# Dressing an Antibody for a Helical Face of TerB

The surface in question is a patch of helices edged by two loops. It is mixed ground: greasy leucines and a proline sit among histidines, with acidic residues in some places and lysines in others. An antibody Fv covers it, with the heavy chain variable domain (VH) and the light chain variable domain (VL) sharing the work.

The target is the tellurite resistance protein TerB from Prevotellaceae, possibly one domain of it.

Target sequence: MEKIIQVVRLMAKTGLFFASVDGIYQERERQYINDYVSGIEQIGDITPELKGEVYGTLNRKFTLDEIISDTRNLLDGFHEMERLSILKGIRSFITKVMNADGHVHPLEHENYKLWKLAFGLQ

Starting binder, VH and VL: VH: EVQLVQSGAEVKKPGSSVKVSCKASGYTSTNSFFHWVRQAPGQSLEWIGYIYSPLGYSDYNQKFKNRATLTVDNPTNTAYMELSSLRSEDTAFYYCVNVAGRGIYWGQGTLVTVSS VL: DIQLTQSPSTLSASVGDRVTITCRASESIEEDGLKLLTWFQQKPGKAPKLLMYATSNLGSGVPSRFSGSGSGTEFTLTISSLQPDDFATYYCQQDNFNPWSFGQGTKVEVK

Folding the sequences together gives this model.
């Protein structure tokens, strides 16, 4: 289903964005994101080939605006009752990615606060 | 590394407005946050608000919400803080604070003196 | 709004002393499993300079004699062996919740 591919792409993109500082992220953060995406694969028909293609398209810098826009587009495909649960799942993922090495950088924290504001989370 | 250069000191009369500029250099991303903080002589620091440079989203300390306006000019990477209806208690150093990359960077400060 | 109270407000010390500054928040500043307290150093006539972020991480170029710890409502900054360059005013700051809060400052001065 295209929804599952959209979810995998969004989570990989979101994780890479919040893992990076000046476009640089650590190998353990990359591994954490890969393990998370692999867990999603158990829910759908996502091959290693498709996962490689998704990560291949994510070899550029992303803006917070893109992440917010992509998240809104995903949520539009879900029932309103599901949207808060999905957002809380994404929030949990973001905080774990930012804190993967115990060092939450100032910009990551500011981006996270604005991301929460964009979706009415506190 | 980010460098912030603020406009020079200003002397203002009560009831007037001031606009302080803050030019950021040394980074290639438009994804950054400009905060404004002031420090009255001999006092602690006080947060005024912030603006998110790419989209101009802003939020303000409630104390300043009706008098402060934060803007940003993306092509020049310059943030502005305008404070209206000035009073003598607005006399302070005004700092821009940029959150970018791995750090928090402060401008040199702009002394605004409000006296008759 | 979250209030931060530093102790002591003024501290007299000699070069080589171990110095500890405490910052107490009126309510927990931990959010979503994050304990984010920032420390700034300010010398007279200068802008504040980032010292520590996220409770325990040194800012760029900050000597390793500085360390930070804490959680919830209580945080500390420690200077293991005070140097002449360390006589300054220190501020804690939280930015998990808007508005930002700053402590009232701790002035470390020559004994």
């Amino acid at each position: 289903m295209e929804k599952i591919i959209q979810v995998v792409r969004l989570m990989a993109k979101t994780g890479l964005f919040f893992a990076s500082v000046d476009g640089i992220y650590q190998e353990r953060e990359r591994q954490y994101i890969n393990d998370y995406v692999s867990g999603i694969e158990q829910i759908g028909d996502i091959t290693p080939e498709l996962k490689g293609e998704v990560y291949g398209t994510l070899n550029r810098k992303f803006t917070l605006d893109e992440i917010i826009s992509d998240t809104r587009n995903l949520l539009d495909g879900f029932h309103e009752m599901e949207r808060l649960s999905i957002l809380k799942g994404i929030r949990s993922f973001i905080t774990k990615v930012m804190n993967a090495d115990g060092h939450v950088h100032p910009l990551e924290h500011e981006n996270y606060k604005l991301w929460k504001l964009a979706f009415g989370l506190q | 590394e980010v460098q912030l250069v603020q406009s020079g000191a200003e002397v203002k009369k009560p009831g007037s407005s001031v606009k302080v500029s803050c030019k950021a250099s040394g980074y290639t991303s438009t994804n950054s946050f400009f905060h404004w903080v002031r420090q009255a002589p001999g006092q602690s620091l006080e947060w005024i608000g912030y603006i998110y440079s790419p989209l101009g989203y802003s939020d303000y300390n409630q104390k300043f919400k009706n008098r402060a306006t934060l803007t940003v000019d993306n092509p020049t990477n310059t943030a502005y803080m305008e404070l209206s209806s000035l009073r003598s208690e607005d006399t302070a150093f005004y700092y821009c604070v940029n959150v970018a990359g791995r750090g928090i960077y402060w401008g040199q400060g702009t002394l605004v003196t409000v006296s008759s | 709004d979250i209030q931060l109270t530093q102790s002591p407000s003024t501290l007299s010390a000699s070069v080589g002393d171990r110095v500890t500054i405490t910052c107490r928040a009126s309510e927990s500043i931990e959010e979503d499993g994050l304990k984010l307290l920032t420390w700034f150093q300010q010398k007279p006539g200068k802008a504040p300079k980032l010292l520590m972020y996220a409770t325990s991480n040194l800012g760029s170029g900050v000597p390793s004699r500085f360390s930070g710890s804490g959680s919830g409502t209580e945080f500390t900054l420690t200077i293991s062996s005070l140097q002449p360059d360390d006589f300054a005013t220190y501020y804690c700051q939280q930015d998990n919740f808007n508005p930002w809060s700053f402590g009232q400052g701790t002035k470390v001065e020559v004994k």

Everything below is computed, not measured: a model predicts each complex and judges how well its interface should bind. Whether any of these antibodies binds in a test tube is unknown.

Residues are numbered sequentially along each chain. On the target, the key helix runs from P106 to L117, flanked by T95 to N99, L64 and D65, and the loops around D22 and H103 to H105. In the starting design, VH F33 packs against L107, E110, N111 and L114 while VH H35 hydrogen-bonds to E110. On the VL side, E31 forms a salt bridge with K116. Each round tests a replacement against the template, the best design so far.

## VL L36A/N96L

Problem: Is VL L36A/N96L, one replacement in CDR-L1 and one in CDR-L3, an upgrade on the starting design?

Solution: No, the prediction calls it more of a sidegrade, so the template stays as it is. In the template, L36 packs on the target's V104 and H109, and N96 packs on H109 and hydrogen-bonds to it. Afterwards A36 only grazes H109, and L96 makes slight contact with H109 and K113. Nearby, VL D32 gains a backbone hydrogen bond to N99, and VL L34 shifts its packing from N99 to V104. Those gains may offset the losses.

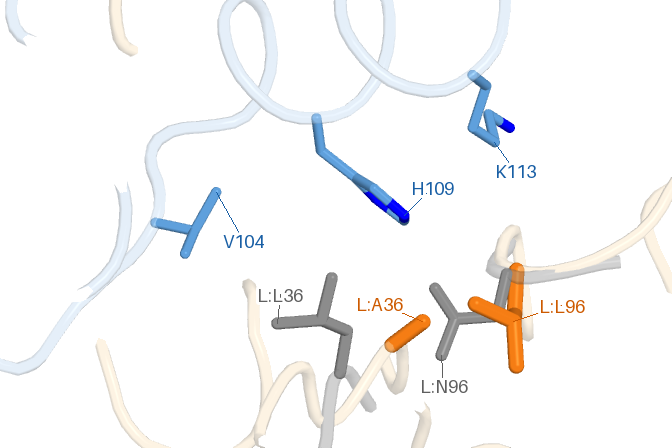
Close-up of VL L36A/N96L, with the old side chains in gray, the new ones in orange and target residues V104, H109 and K113 in blue. The close-ups each come from a single predicted structure, whose polar contacts are dashed; the text counts only contacts that most of the models share.

## VL E31Y

Problem: Would the VL E31Y variant, changed in CDR-L1, bind the target more tightly or more loosely than the template?

Solution: More loosely, according to the model, and the template is kept. E31 is an acid paired with the target's K116 in a salt bridge. Tyrosine is bulkier and carries no charge, and the model cannot place its side chain with confidence. The likely cost is the lost charge pairing with a lysine.

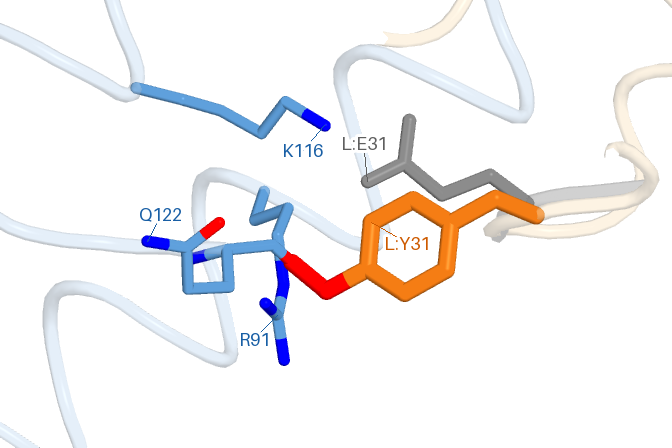
Close-up of VL E31Y, with target residues R91, K116 and Q122.

## VH Y57F

Problem: If we swap in VH Y57F, in CDR-H2, does the binder hold onto the target any differently?

Solution: Yes, it is predicted to lose some hold, so Y57 stays. In the template this tyrosine packs on the target's L114. Phenylalanine keeps the ring and drops only the hydroxyl, yet its position comes out uncertain. The hydroxyl presumably matters, though the template's contacts do not show how.

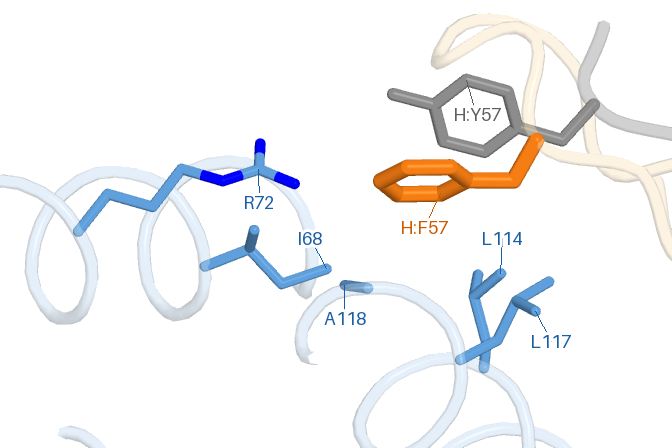
Close-up of VH Y57F, with target residues I68, R72, L114, L117 and A118.

## VL N98Y

Problem: Does the VL N98Y replacement, in CDR-L3, tend to improve or spoil binding?

Solution: It tends to spoil it, by the model's estimate, and the template does not change. N98 makes only light contact with the target's K113, so little seems to be at stake. The tyrosine, however, has no reliable predicted position. Its extra bulk may be hard to accommodate, but the contacts do not settle the matter.

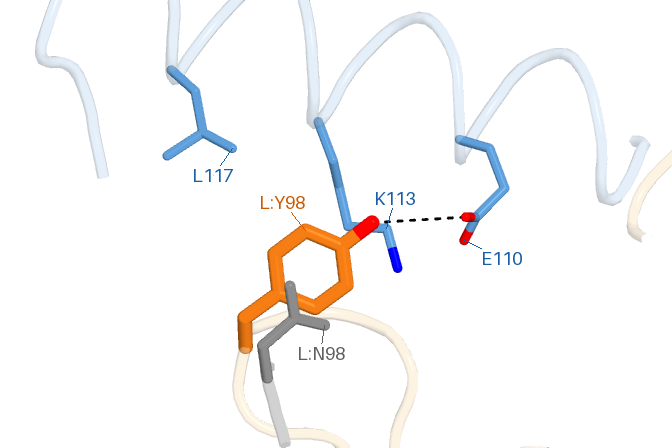
Close-up of VL N98Y, with target residues E110, K113 and L117.

## VL E31L

Problem: Is VL E31L, a greasy side chain at the CDR-L1 position already tried as tyrosine, an upgrade?

Solution: No, a predicted downgrade, and E31 remains. The salt bridge to the target's K116 disappears again, and the leucine, like the tyrosine, is not confidently placed. Both uncharged replacements fare worse, which fits the idea that this spot wants an acid facing the lysine.

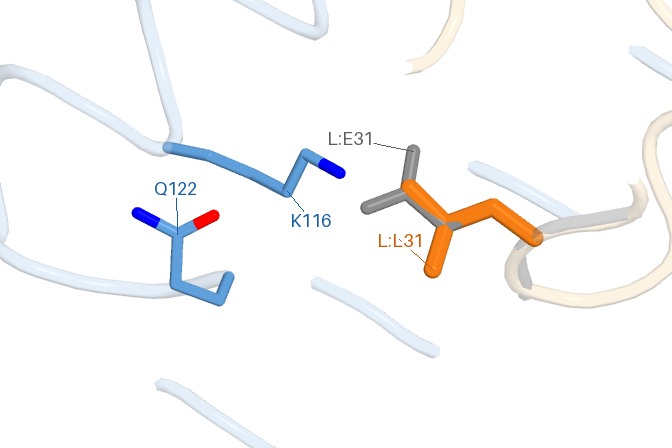
Close-up of VL E31L, with target residues K116 and Q122.

## VL D95M

Problem: Would you expect the VL D95M variant, changed in CDR-L3, to bind more tightly or more loosely than the template?

Solution: More tightly, and the predicted gain is large. VL D95M joins the template. D95 hydrogen-bonds to the target's H109, but it also sits close to E110, another negative charge. Methionine gives up the bond to H109, and neighboring VL N96 loses its own bond there too. The backbone hydrogen bond from position 95 to K113 survives. Elsewhere, VH Y57 now hydrogen-bonds to D65, VH V99 packs on L107, and VL E31 hydrogen-bonds to Y112. Relief from the clash of like charges is the plainest explanation.

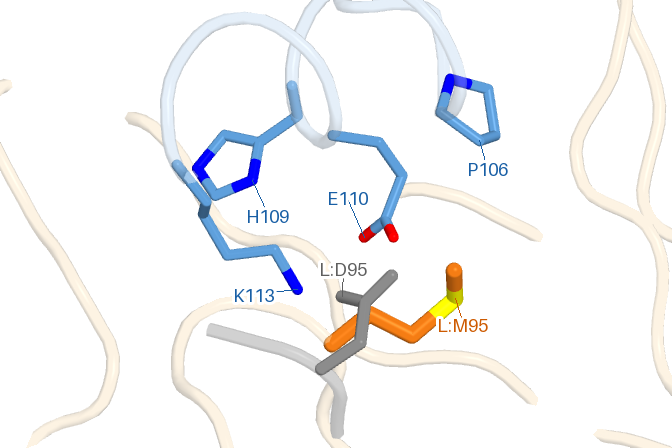
Close-up of VL D95M, with target residues P106, H109, E110 and K113.

## VH Y52F with VL Y53M

Problem: If we swap in VH Y52F/VL Y53M, one replacement in CDR-H2 and one in the light chain framework, does the binder hold on any differently?

Solution: Not really; the model expects about the same binding, and neither replacement is carried forward. In the current template Y52 packs on the target's L114, and F52 does likewise. Y53 packs on P106, and so does M53. Both newcomers are large and greasy enough to keep their predecessors' contacts, which probably explains the tie.

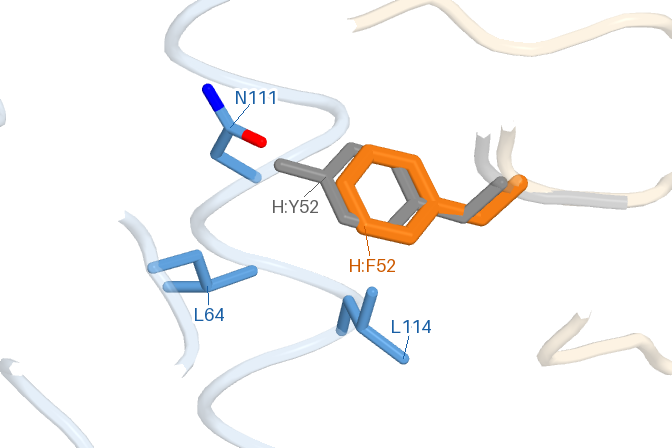
Close-up of VH Y52F, with target residues L64, N111 and L114.

## VH G101E with VL N96W

Problem: Does VH G101E/VL N96W, a replacement in CDR-H3 and another in CDR-L3, tend to improve binding or spoil it?

Solution: It tends to spoil it, the model predicts, so the template stands. G101 lightly touches the target's V21, D22 and L107. E101 packs on D22 and gains a backbone hydrogen bond to H105, but it brings a negative charge up to an aspartate. Meanwhile W96 trades slight contacts for packing on H109 and Y112. Further off, VH Y57 loses its hydrogen bond to D65, and VL E31 and L34 lose packing on Y112 and H109. The repulsion at D22 is a reasonable suspect, though the pair cannot be separated.

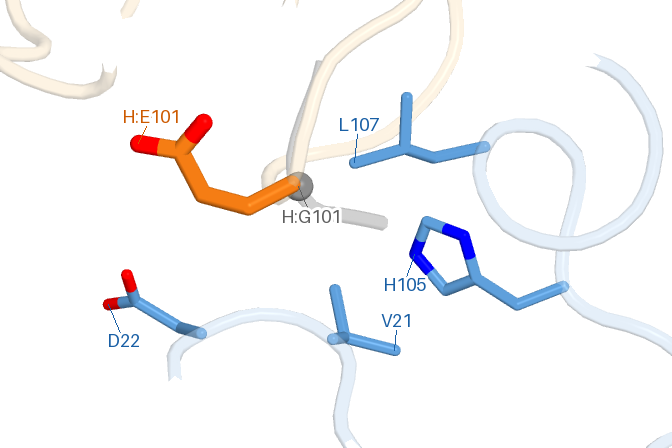
Close-up of VH G101E, with target residues V21, D22, H105 and L107.

## VH F33Y

Problem: Is VH F33Y, in CDR-H1, an upgrade?

Solution: No, it is predicted to be more of a sidegrade, and F33 is kept. The tyrosine holds all the packing F33 has on the target's L107, E110, N111 and L114. It also adds hydrogen bonds to the side chain of N111 and to the backbone of E110 and N111. That these bring no predicted gain may reflect the cost of stripping water from a polar hydroxyl.

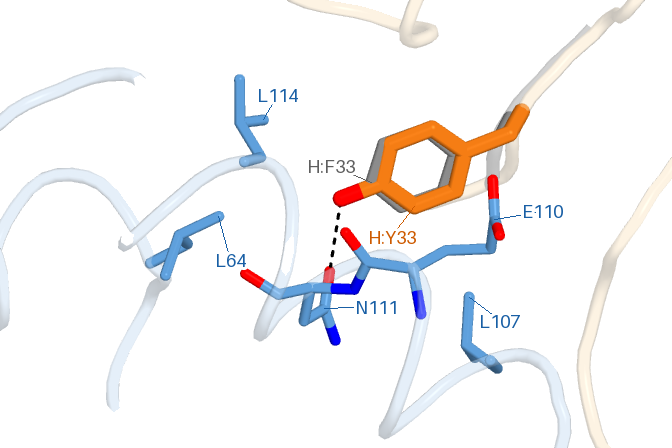
Close-up of VH F33Y, with target residues L64, L107, E110, N111 and L114.

## VH Y50P

Problem: Would VH Y50P, in CDR-H2, bind the target more tightly or more loosely than the template?

Solution: Neither; it is expected to bind about as well, and Y50 stays. The tyrosine only brushes the target's L114 and L117, and the proline makes no lasting contact at all. With so little touching to begin with, there is probably little to lose.

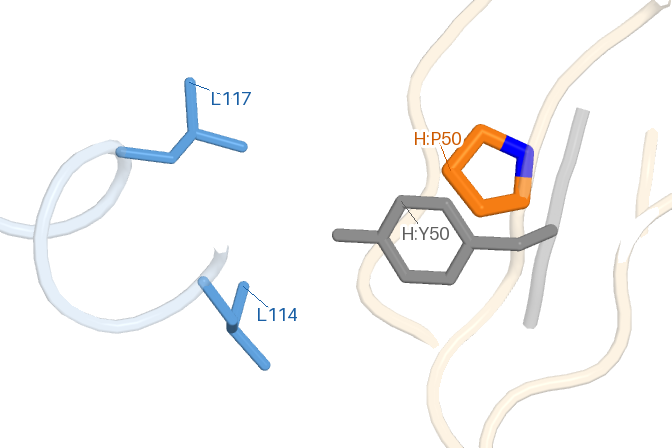
Close-up of VH Y50P, with target residues L114 and L117.

## VH G101P

Problem: If we swap in VH G101P, at the CDR-H3 position tried earlier as glutamate, does the binder hold on any differently?

Solution: Yes, it is predicted to hold on better, and VH G101P joins VL D95M in the template. Where the glycine made only light contacts, P101 packs on the target's L107 and makes a backbone hydrogen bond to H105. VL L34 also picks up packing on M98. The glutamate variant had the same backbone bond, so that bond alone does not guarantee a gain. An uncharged, greasy side chain against a leucine seems the better match.

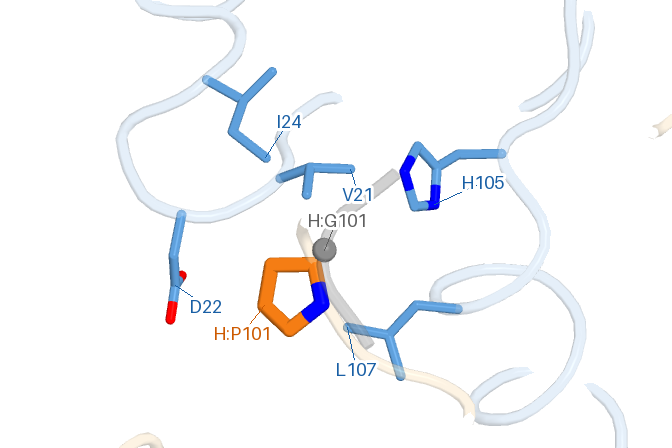
Close-up of VH G101P, with target residues V21, D22, I24, H105 and L107.

## VH I104R with VL W100R

Problem: Does VH I104R/VL W100R, an arginine in each of CDR-H3 and CDR-L3, tend to improve or spoil binding?

Solution: It tends to spoil it, and badly, in the model's view; the template is unchanged. I104 packs on the target's P106, while W100 lightly touches E110 and K113. Both arginines form salt bridges with E110, and VL E31 and D32 find new ones with K113 and K116. On paper that looks attractive. One possible cost is trading two greasy side chains for two positive charges that converge on a single acid, but the contacts do not prove it.

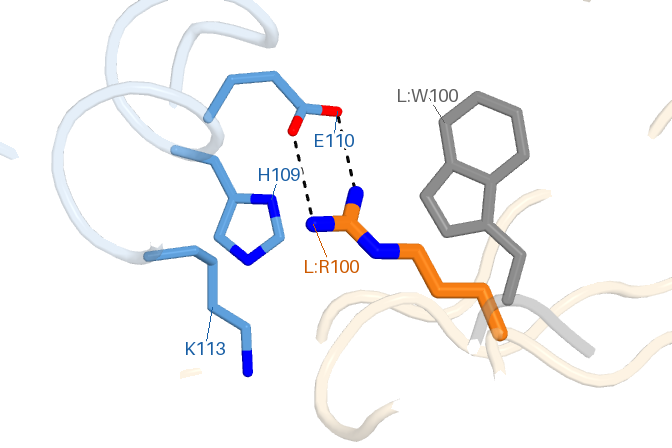
Close-up of VL W100R, with target residues H109, E110 and K113.

## VL E31A

Problem: Is VL E31A, which trims the CDR-L1 acid to a small side chain, an upgrade?

Solution: No, a downgrade by prediction, and E31 stays once more. In this template E31 packs on the target's Y112, hydrogen-bonds to it and keeps its salt bridge with K116. A31 has no lasting contact. Neighboring VL D32 steps in, taking up both Y112 and K116, but it gives up its hydrogen bond to T95. VH P101 also loses its backbone bond to H105. One acid apparently cannot do the work of two.

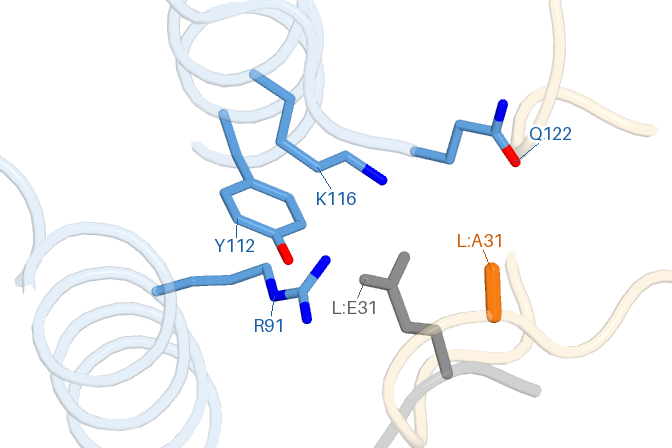
Close-up of VL E31A, with target residues R91, Y112, K116 and Q122.

## VL E31V/D32Y

Problem: Would VL E31V/D32Y, which replaces both neighboring acids in CDR-L1, bind more tightly or more loosely than the template?

Solution: Far more loosely, the model predicts, so both acids remain. E31 serves the target's Y112 and K116, while D32 packs on T95 and hydrogen-bonds to it. Neither new side chain is placed with confidence. Removing both negative charges beside a lysine is the likely problem, though D32's own share cannot be isolated here.

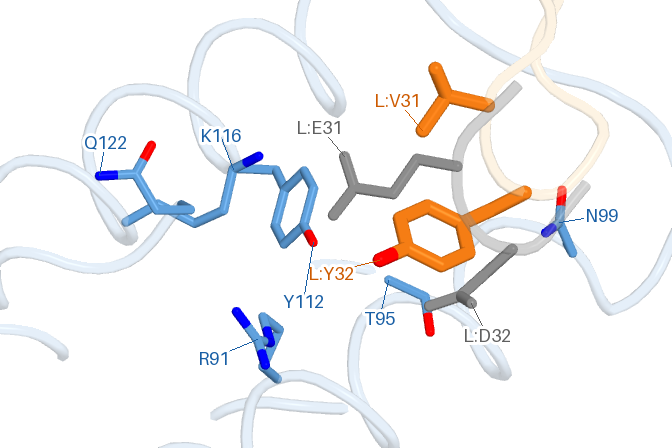
Close-up of VL E31V/D32Y, with target residues R91, T95, N99, Y112, K116 and Q122.

## VH Y50E with VL Y53V

Problem: If we swap in VH Y50E/VL Y53V, in CDR-H2 and the light chain framework, does the binder hold on any differently?

Solution: Yes, it is predicted to lose a great deal of hold, and the template stays. V53 still packs on the target's P106, as Y53 does. E50, however, lands near E110, where two negative charges should repel. Since proline at position 50 was tolerated, the new charge looks more suspect than the missing tyrosine, though the two replacements were tested together. VL D32 also loses its bond to T95, and VL N98 its packing on K113.

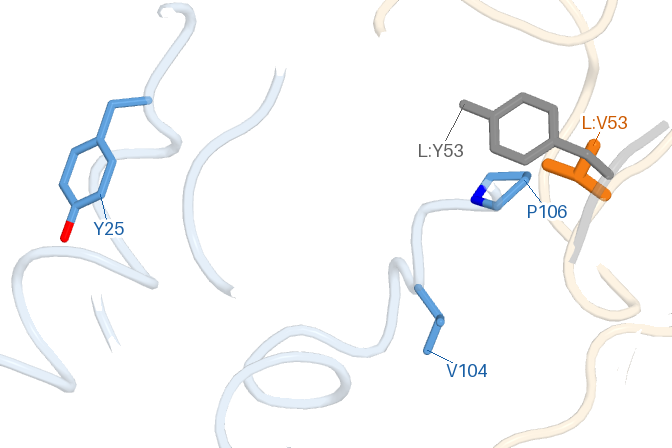
Close-up of VL Y53V, with target residues Y25, V104 and P106.

## VH L55T/A100N

Problem: Does VH L55T/A100N, one replacement in CDR-H2 and one in CDR-H3, tend to improve or spoil binding?

Solution: It tends to improve it, according to the model, and both replacements enter the template. L55 packs on the target's D65, whereas T55 only skims it. N100 keeps the same light touch on H105 and L107 that A100 had. The gains appear elsewhere: VH Y52 packs on L64, VH Y57 on L117 and VL N57 on H103, while VL L34 loses M98. A polar threonine may sit more comfortably than leucine near an acid, but the credit cannot be divided between the two.

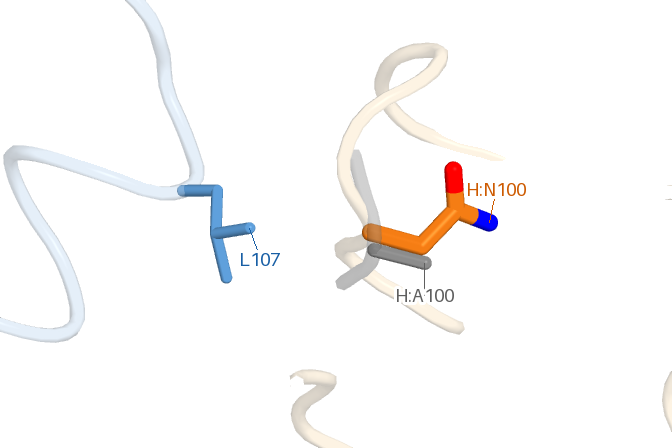
Close-up of VH A100N, with target residue L107.

## The design that comes out on top

The best predicted design carries VL D95M and VH G101P, L55T and A100N. It is expected to bind far better than the starting antibody.

Final binder, VH and VL: VH: EVQLVQSGAEVKKPGSSVKVSCKASGYTSTNSFFHWVRQAPGQSLEWIGYIYSPTGYSDYNQKFKNRATLTVDNPTNTAYMELSSLRSEDTAFYYCVNVNPRGIYWGQGTLVTVSS VL: DIQLTQSPSTLSASVGDRVTITCRASESIEEDGLKLLTWFQQKPGKAPKLLMYATSNLGSGVPSRFSGSGSGTEFTLTISSLQPDDFATYYCQQMNFNPWSFGQGTKVEVK

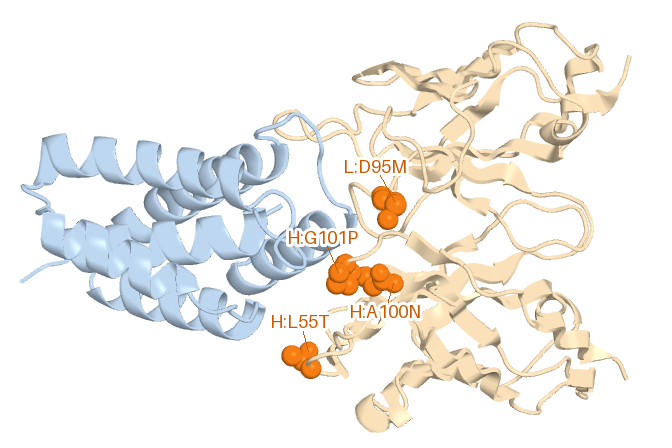
The whole final complex, with the target in pale blue, the binder in pale orange and the side chains that differ from the start as orange spheres.

## What this target wants from a binder

The predictions favor matching each patch of TerB with its opposite or its like. Near K116 and Y112, they favor an acid at VL 31: tyrosine, leucine and alanine all weaken predicted binding there, and valine does so alongside D32Y. Keeping D32 as well looks prudent, though it was never tested alone.

Around E110, the advice is to avoid negative charge. Methionine in place of aspartate at VL 95 brings the largest predicted gain, and glutamate at VH 50 appears in a pair that fares far worse. Adding positive charge is no sure remedy, since the paired arginines at VH 104 and VL 100 also do badly despite reaching E110.

The greasy stretch formed by L107, L114 and L117 favors aromatic and other nonpolar side chains from VH. Position 33 accepts phenylalanine or tyrosine, and position 52 appears to do the same. Position 57 prefers tyrosine to phenylalanine. At VH 101, beside L107 and D22, proline is favored over glycine, while glutamate looks risky.

Some positions are more forgiving. VH 50 can lose its tyrosine to proline at no predicted cost, and VL 53 seems to need only something that packs on P106. VL 98 is better left as asparagine, which in the final model packs on K113 and hydrogen-bonds to it. Throughout, a new contact is no promise of tighter predicted binding: several replacements gain hydrogen bonds or salt bridges and still fail to improve.